# A nanobody against a Fusobacterium tetratricopeptide repeat protein

A helical tryptophan stood out at this site on a Fusobacterium tetratricopeptide repeat protein, among mostly polar and charged neighbours. The binder was a 119-residue nanobody, numbered sequentially rather than by an antibody scheme. All structures and binding outcomes here were computed, and none was measured.

Target sequence, possibly one domain of the protein: MENYSLAANYEKTGDYENAAKYYHKVITEENRRDTWIYKKAGAAFKKTRRYAEALDCYKKAKEFNGKSSSKEIDAEIAWLERKIK

Starting nanobody: QVQLQESGGGLVQSGGSLRLSCAASRNISDFPYVGWYRQAPGNQRELVASIDNGGNTGYVDSVKGRFTISRDIAENTVYLQMNSLNPEDTAVYYCKGLYDDGDYYEDYWGKGTQVTVSS

This is the structural model for those sequences.
């Protein structure tokens, strides 16, 4: 089963630790670095209260979003920055 | 049986456009994830674009701004609009869907459609 499919199934069953791990493997092993994968990993880290790791993921999601803005991504970054401070 | 079928491939000149279709045999709403992948000879299959059942989309850098993924629930189809094509886009394009059977998601792949971009 592919890393993305494993991560999605871990997410469905509430195992956000493994969901984040396998979403990250999509990035590192399959060379998939885009807004989508970083948003999925970030959300999983947020669910496990790993806020610094979640923030890094959302910042990368914004970076790969290019010139496009996303109110969702910006809101997540702001929220996570408050939680960390 | 859950099936995905690609269509819309062909030969096109550099700078041209194509629209690929991925038709599902089940409600496309039961696929929380649909991705377009491509494989050139001698390379690994790579993600191109993805869409979830909430309409959130993702693209790899090499196609961003040129390709658009979309979903039409009424047609049970996911589309990949490919503009400003160049020879590096030449590949077999595959649709992959993650199907929700209630307990777990299962992967389903289409058989692929060839896209060839000439100079």
């Amino acid at each position: 089963m592919e890393n993305y499919s494993l991560a999605a199934n871990y997410e469905k069953t509430g195992d956000y630790e493994n969901a984040a791990k396998y979403y990250h493997k999509v990035i590192t092993e399959e060379n998939r670095r885009d807004t989508w994968i970083y948003k999925k990993a970030g959300a999983a880290f947020k669910k496990t209260r790993r806020y610094a790791e979640a923030l890094d993921c959302y910042k990368k999601a914004k970076e790969f979003n290019g010139k496009s803005s996303s109110k969702e991504i910006d809101a997540e970054i702001a929220w996570l920055e408050r939680k960390i401070k | 049986q859950v099936q995905l079928q690609e269509s819309g491939g062909g030969l096109v000149q550099s700078g041209g456009s194509l629209r690929l279709s991925c038709a599902a045999s089940r409600n496309i709403s039961d696929f929380p994830y649909v991705g377009w992948y491509r494989q050139a000879p001698g390379n690994q299959r790579e993600l191109v674009a993805s869409i979830d059942n909430g309409g959130n989309t993702g693209y790899v850098d090499s196609v961003k701004g040129r390709f658009t993924i979309s979903r039409d629930i009424a047609e049970n189809t996911v589309y990949l609009q490919m503009n400003s094509l160049n020879p590096e886009d030449t590949a077999v394009y595959y649709c992959k869907g993650l199907y929700d059977d209630g307990d777990y998601y299962e992967d389903y792949w289409g058989k692929g459609t060839q896209v060839t971009v000439s100079s």

In the starting model, binder Y33, D52 and N56 gathered around the tryptophan, target W36, while CDR3 lay along the target's first helix. Each variant was built on the working design, the best so far, and compared with it.

## Around target W36

Our calculations indicated that N56L with G58L, both in CDR2, strongly disfavored complex formation. Binder N56 had rested against target W36, which G58 only grazed, and the variant could not be placed with confidence. Leucine often suits an aromatic surface, but two may have crowded this one. Neither mutation was kept.

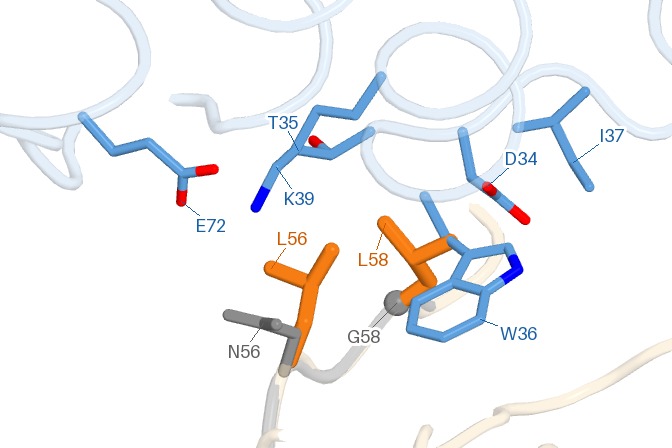
N56L and G58L on the earlier pose near target D34, T35, W36 and I37, with old side chains gray, new ones orange and target residues blue. Only one of the repeated predictions is pictured each time, with dashes for its possible hydrogen bonds; only those that persist from model to model count as bonds in the text.

The binder with Y33R and D100S was a far weaker predicted hit than the working design. Y33 in CDR1 had packed against target Y4 and W36, and D100 in CDR3 had formed a salt bridge with target K12. No reliable pose emerged. Either a charge beside the aromatic rings or the loss of the ion pair could have been responsible.

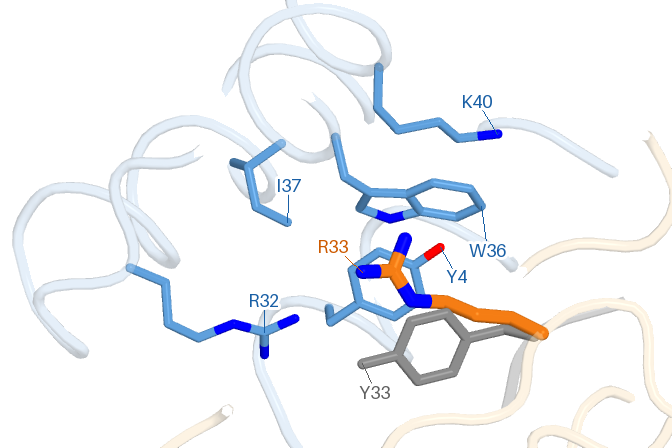
Y33R on the earlier pose, with target Y4, R32 and W36.

With Y59F and G102S, the variant was expected to roughly match the working design as a binder. Both positions stayed peripheral, F59 in CDR2 brushing target R33 and D34, and S102 in CDR3 brushing target K12. Binder Y104 lost its packing on target N9 at no evident net cost. The starting sequence remained the working design.

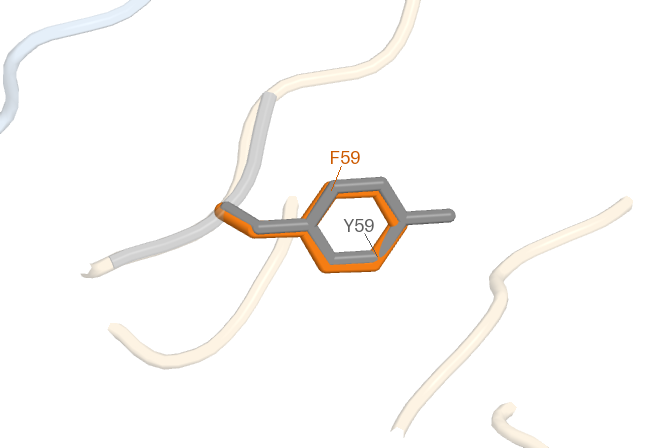
Y59F with the old binder laid onto the new pose, no target residue being close enough to draw.

## CDR3 and the flanking CDR2 positions

Against the working design, Y105R likely lost on binding by a wide margin. This CDR3 tyrosine had covered target A8, N9 and K12, with a backbone hydrogen bond to N9. The arginine variant had no convincing pose, plausibly because it removed a broad ring and brought positive charge near that lysine.

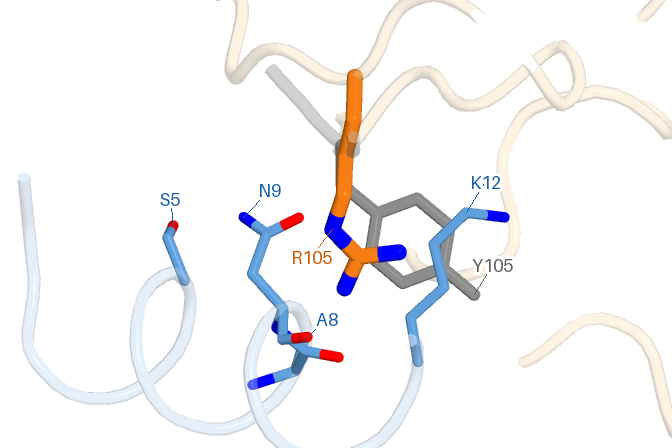
Y105R on the earlier pose, with target S5, A8, N9 and K12.

For S50K with D107T, the computed binding call was much weakened. S50 in CDR2 had barely reached target W36, while D107 in CDR3 had hydrogen-bonded to target S5 close to the like-charged E2. Threonine should have eased that repulsion, yet the complex could not be modelled reliably. A long lysine near target R32 was one possible cause, though the mutations were not separated.

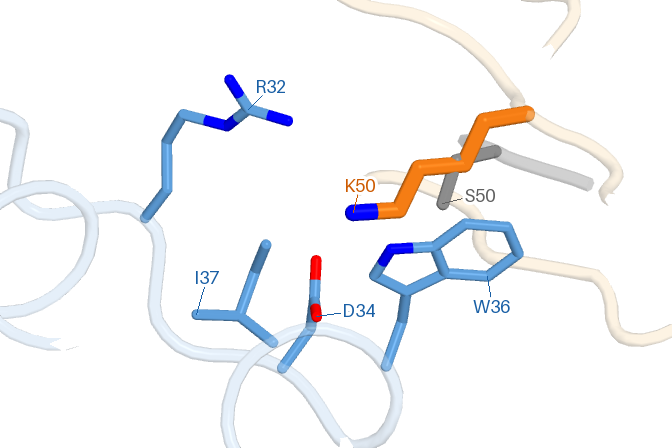
S50K, with target R32, D34, W36 and I37.

With G58V and G102E, the binder's predicted hold on the target loosened sharply. The glycines had only skimmed target W36 and K12, respectively, and the variant found no dependable pose. Both variants that enlarged binder G58 had now fared badly, hinting at limited room there, although each carried a second mutation.

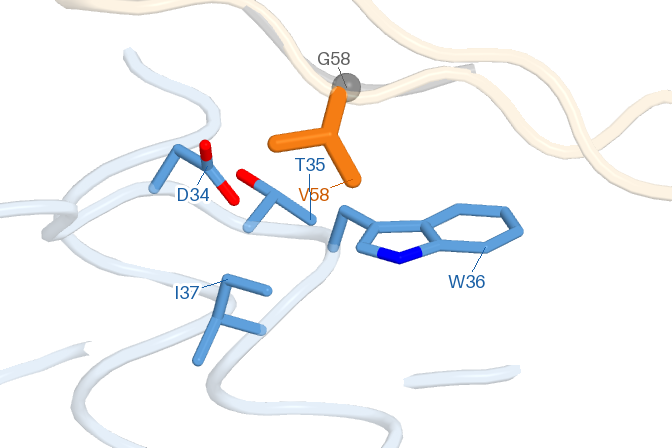
G58V on the earlier pose, with target D34, T35, W36 and I37.

Calculations indicated that L98N with Y104G, both in CDR3, strongly disfavored the complex. Binder L98 had packed against target Y4 and S5, and Y104 against target N9. The variant's placement was uncertain. Together the mutations stripped much nonpolar surface from the loop, and the glycine may also have made it more flexible.

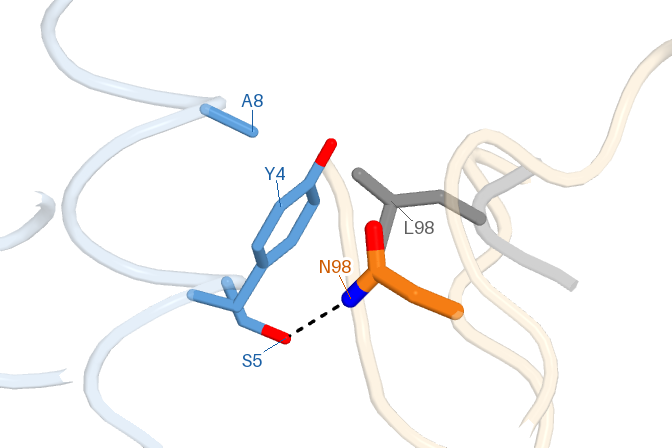
L98N, with target Y4, S5 and A8.

The binder with Y105N was predicted to be a much weaker hit than the working design. No trustworthy pose replaced the tyrosine's contacts with target A8, N9 and K12. Since neutral asparagine failed as arginine had, loss of the ring was a simpler explanation than charge alone.

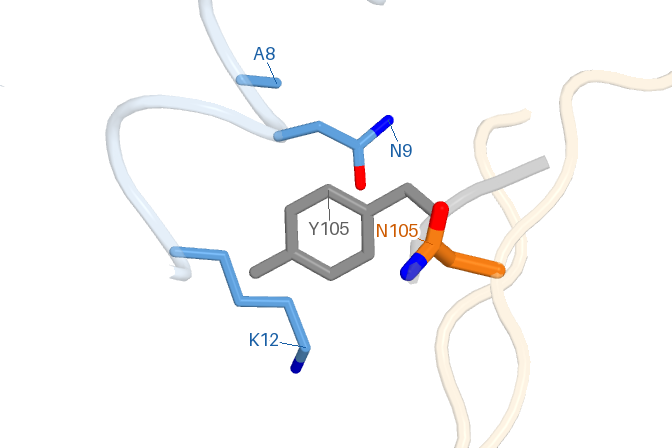
Y105N on the earlier pose, with target A8, N9 and K12.

## Target Y4 and the rest of the first helix

With Y33M, the variant was expected to outperform the working design as a binder. The tyrosine had touched both target Y4 and W36, whereas methionine packed on Y4 alone, and binder framework residue Y37 gained packing against target E2. A slimmer, flexible side chain may have let the binder settle more comfortably. Y33M entered the working design.

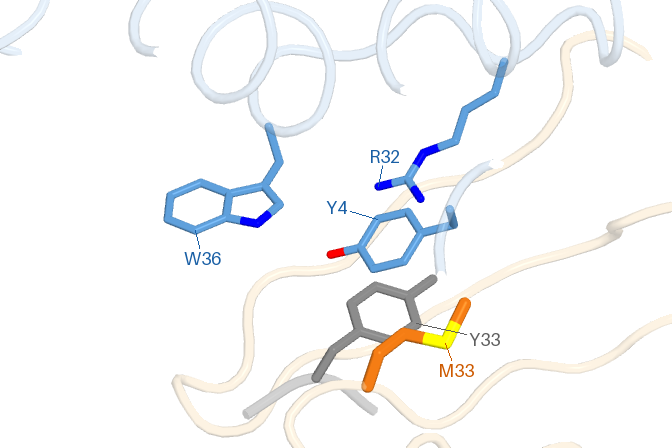
Y33M, with target Y4, R32 and W36.

Against this new working design, D100Y likely lost heavily on binding. It removed the binder's salt bridge to target K12 and left no credible pose. Tyrosine can lie along a lysine side chain but cannot balance its charge. Together with the earlier variant containing D100S, this suggested that the acid mattered.

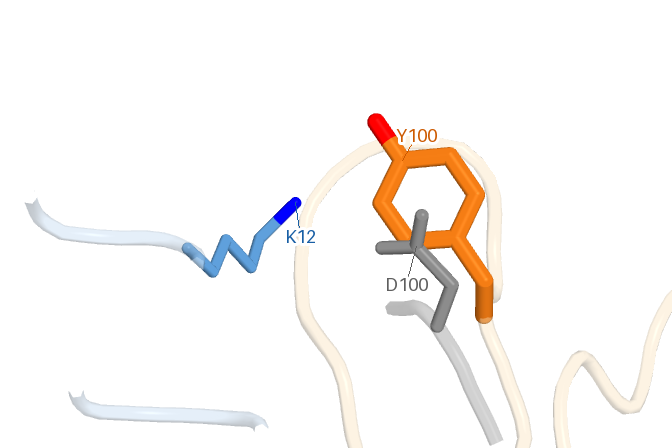
D100Y on the earlier pose, with target K12.

The predicted binding call for Y104I with D107S was much weakened. Binder Y104 had by then been packing on target N9 and T13, while D107 still bonded to target S5 beside E2. The variant could not be positioned reliably. Isoleucine may have been a poor substitute for a flat ring, but this pair alone could not assign the cause.

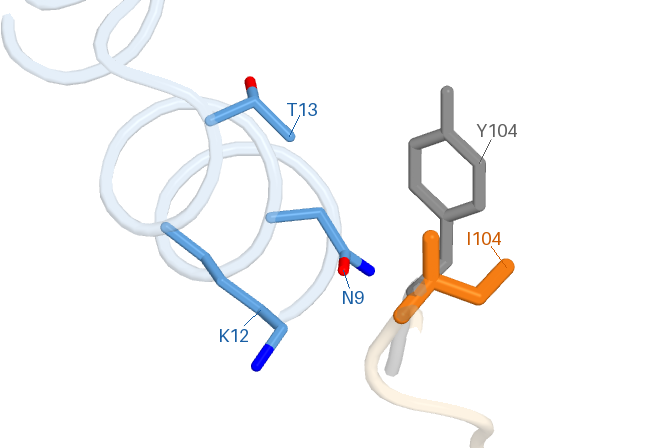
Y104I, with target N9, K12 and T13.

With D52S and D107S, the modelled hold on the target tightened, and both were carried forward. S52 in CDR2 kept the packing on target W36 but gave up the aspartate's hydrogen bond to it, and binder L47 lost contact with target R32. S107 preserved the hydrogen bond to target S5 without placing an acid beside E2. That relief was a plausible benefit, though neither mutation was isolated. The result also pointed to Y104I as the likelier problem in the preceding variant.

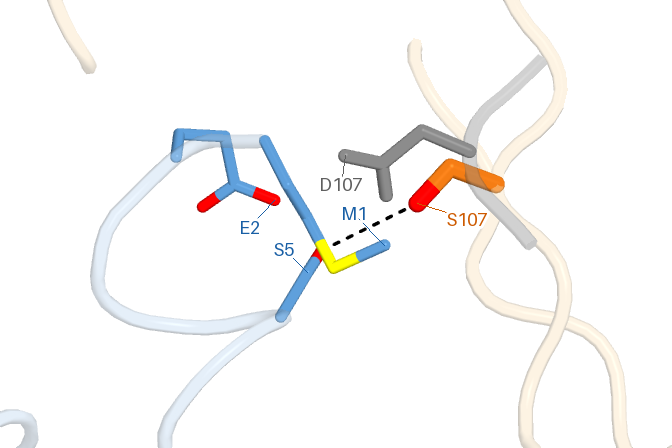
D107S, with target M1, E2 and S5.

Our calculations indicated that L98W strongly disfavored complex formation. The binder's leucine had fitted against target Y4 and S5, and tryptophan produced no reliable pose. The indole was probably too bulky for that space. With the earlier variant containing L98N, this suggested a preference for a medium-sized nonpolar side chain.

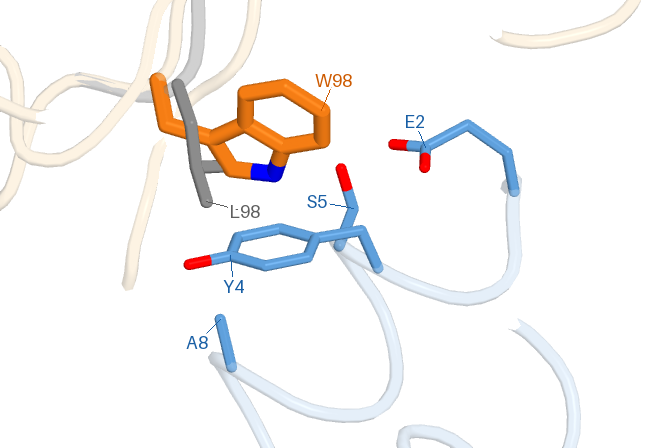
L98W on the earlier pose, with target E2, Y4, S5 and A8.

## Contacts in all three CDRs

The binder with S52D and Y104D was a far weaker predicted hit than the working design. S52 had packed on target W36 and Y104 on target T13, and the variant's pose was unresolved. Earlier designs had accommodated D52, so suspicion fell mainly on Y104D. Glycine, isoleucine and aspartate at binder position 104 had all appeared in poor variants, though never alone.

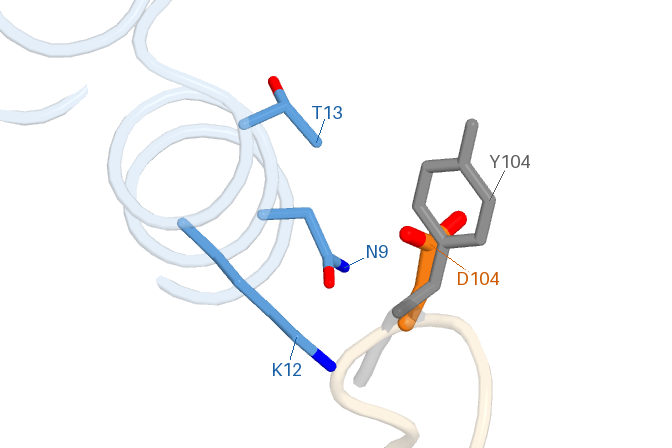
Y104D, with target N9, K12 and T13.

With M33I, the working design was expected to remain much the better binder. Methionine had packed against target Y4, but the isoleucine variant had no well-defined pose. Nonpolar character was apparently not enough. Isoleucine branches next to the backbone, unlike methionine and the original tyrosine, and may have lacked the reach or shape needed.

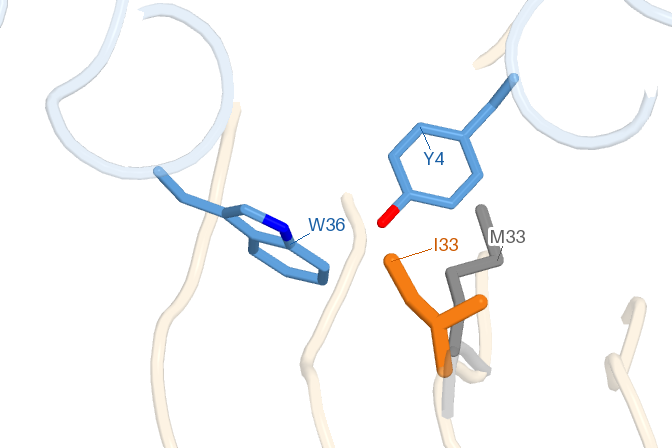
M33I on the earlier pose, with target Y4 and W36.

Against the working design, Y59N with D103A likely won on binding. Binder Y59 had only brushed the target loop from N31 to D34, whereas N59 made a hydrogen bond with D34 involving backbone. Position 103 in CDR3 stayed in marginal contact with target K12 and T13, so its contacts explained little. A closer fit to the loop may have helped, but the pair was not separated. Both mutations were kept.

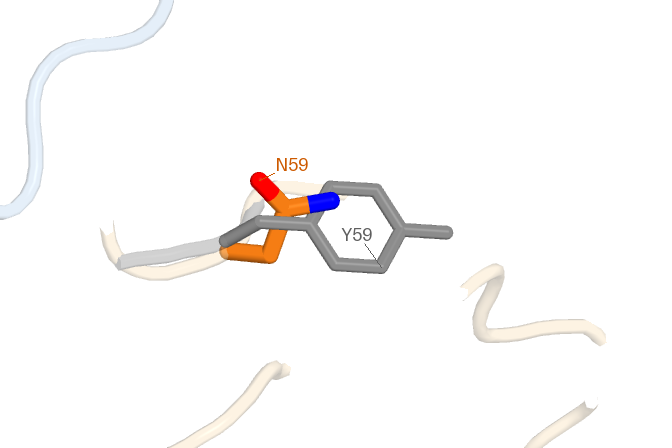
Y59N, with no target residue close enough to draw.

## What the target wants from a binder

The best design carried Y33M, D52S, Y59N, D103A and D107S. It was predicted to bind far better than the starting nanobody, with moderate confidence in the modelled interface.

Final nanobody: QVQLQESGGGLVQSGGSLRLSCAASRNISDFPMVGWYRQAPGNQRELVASISNGGNTGNVDSVKGRFTISRDIAENTVYLQMNSLNPEDTAVYYCKGLYDDGAYYESYWGKGTQVTVSS

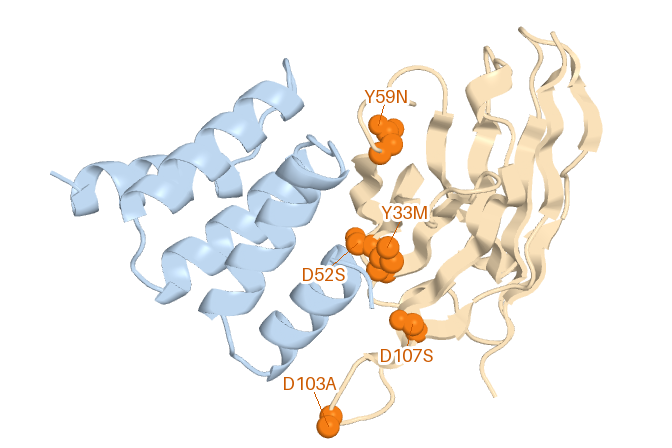
The final complex, with the target pale blue, the binder pale orange and side chains that differ from the start as orange spheres.

Along the target's first helix, the predictions favored binder Y105 over A8, N9 and K12, and more tentatively Y104 over N9 and T13. They favored leucine at binder position 98 against target S5, and flexible methionine at 33 against target Y4. Charges were paired, binder D100 with target K12 and binder K96 with target E2, which binder Y37 also contacted. Neutral serine at binder position 107 appeared preferable to an acid near E2, although it was only tested in pairs.

Around target W36, the favored design used small polar side chains, S52 and N56, and retained G58. The adjoining target loop took polar partners: binder S50 bonded to R32, N59 to D34, D61 to N31 and R33, and K64 to the backbone of R33. The roles of D61 and K64 rested on the model alone, as neither was mutated.

The predictions argued most directly against arginine or asparagine at binder position 105, tyrosine at 100, tryptophan at 98 and isoleucine at 33. Paired mutations gave weaker grounds for avoiding replacements of Y104, bulk at 58 and positive charge at 33 or 50.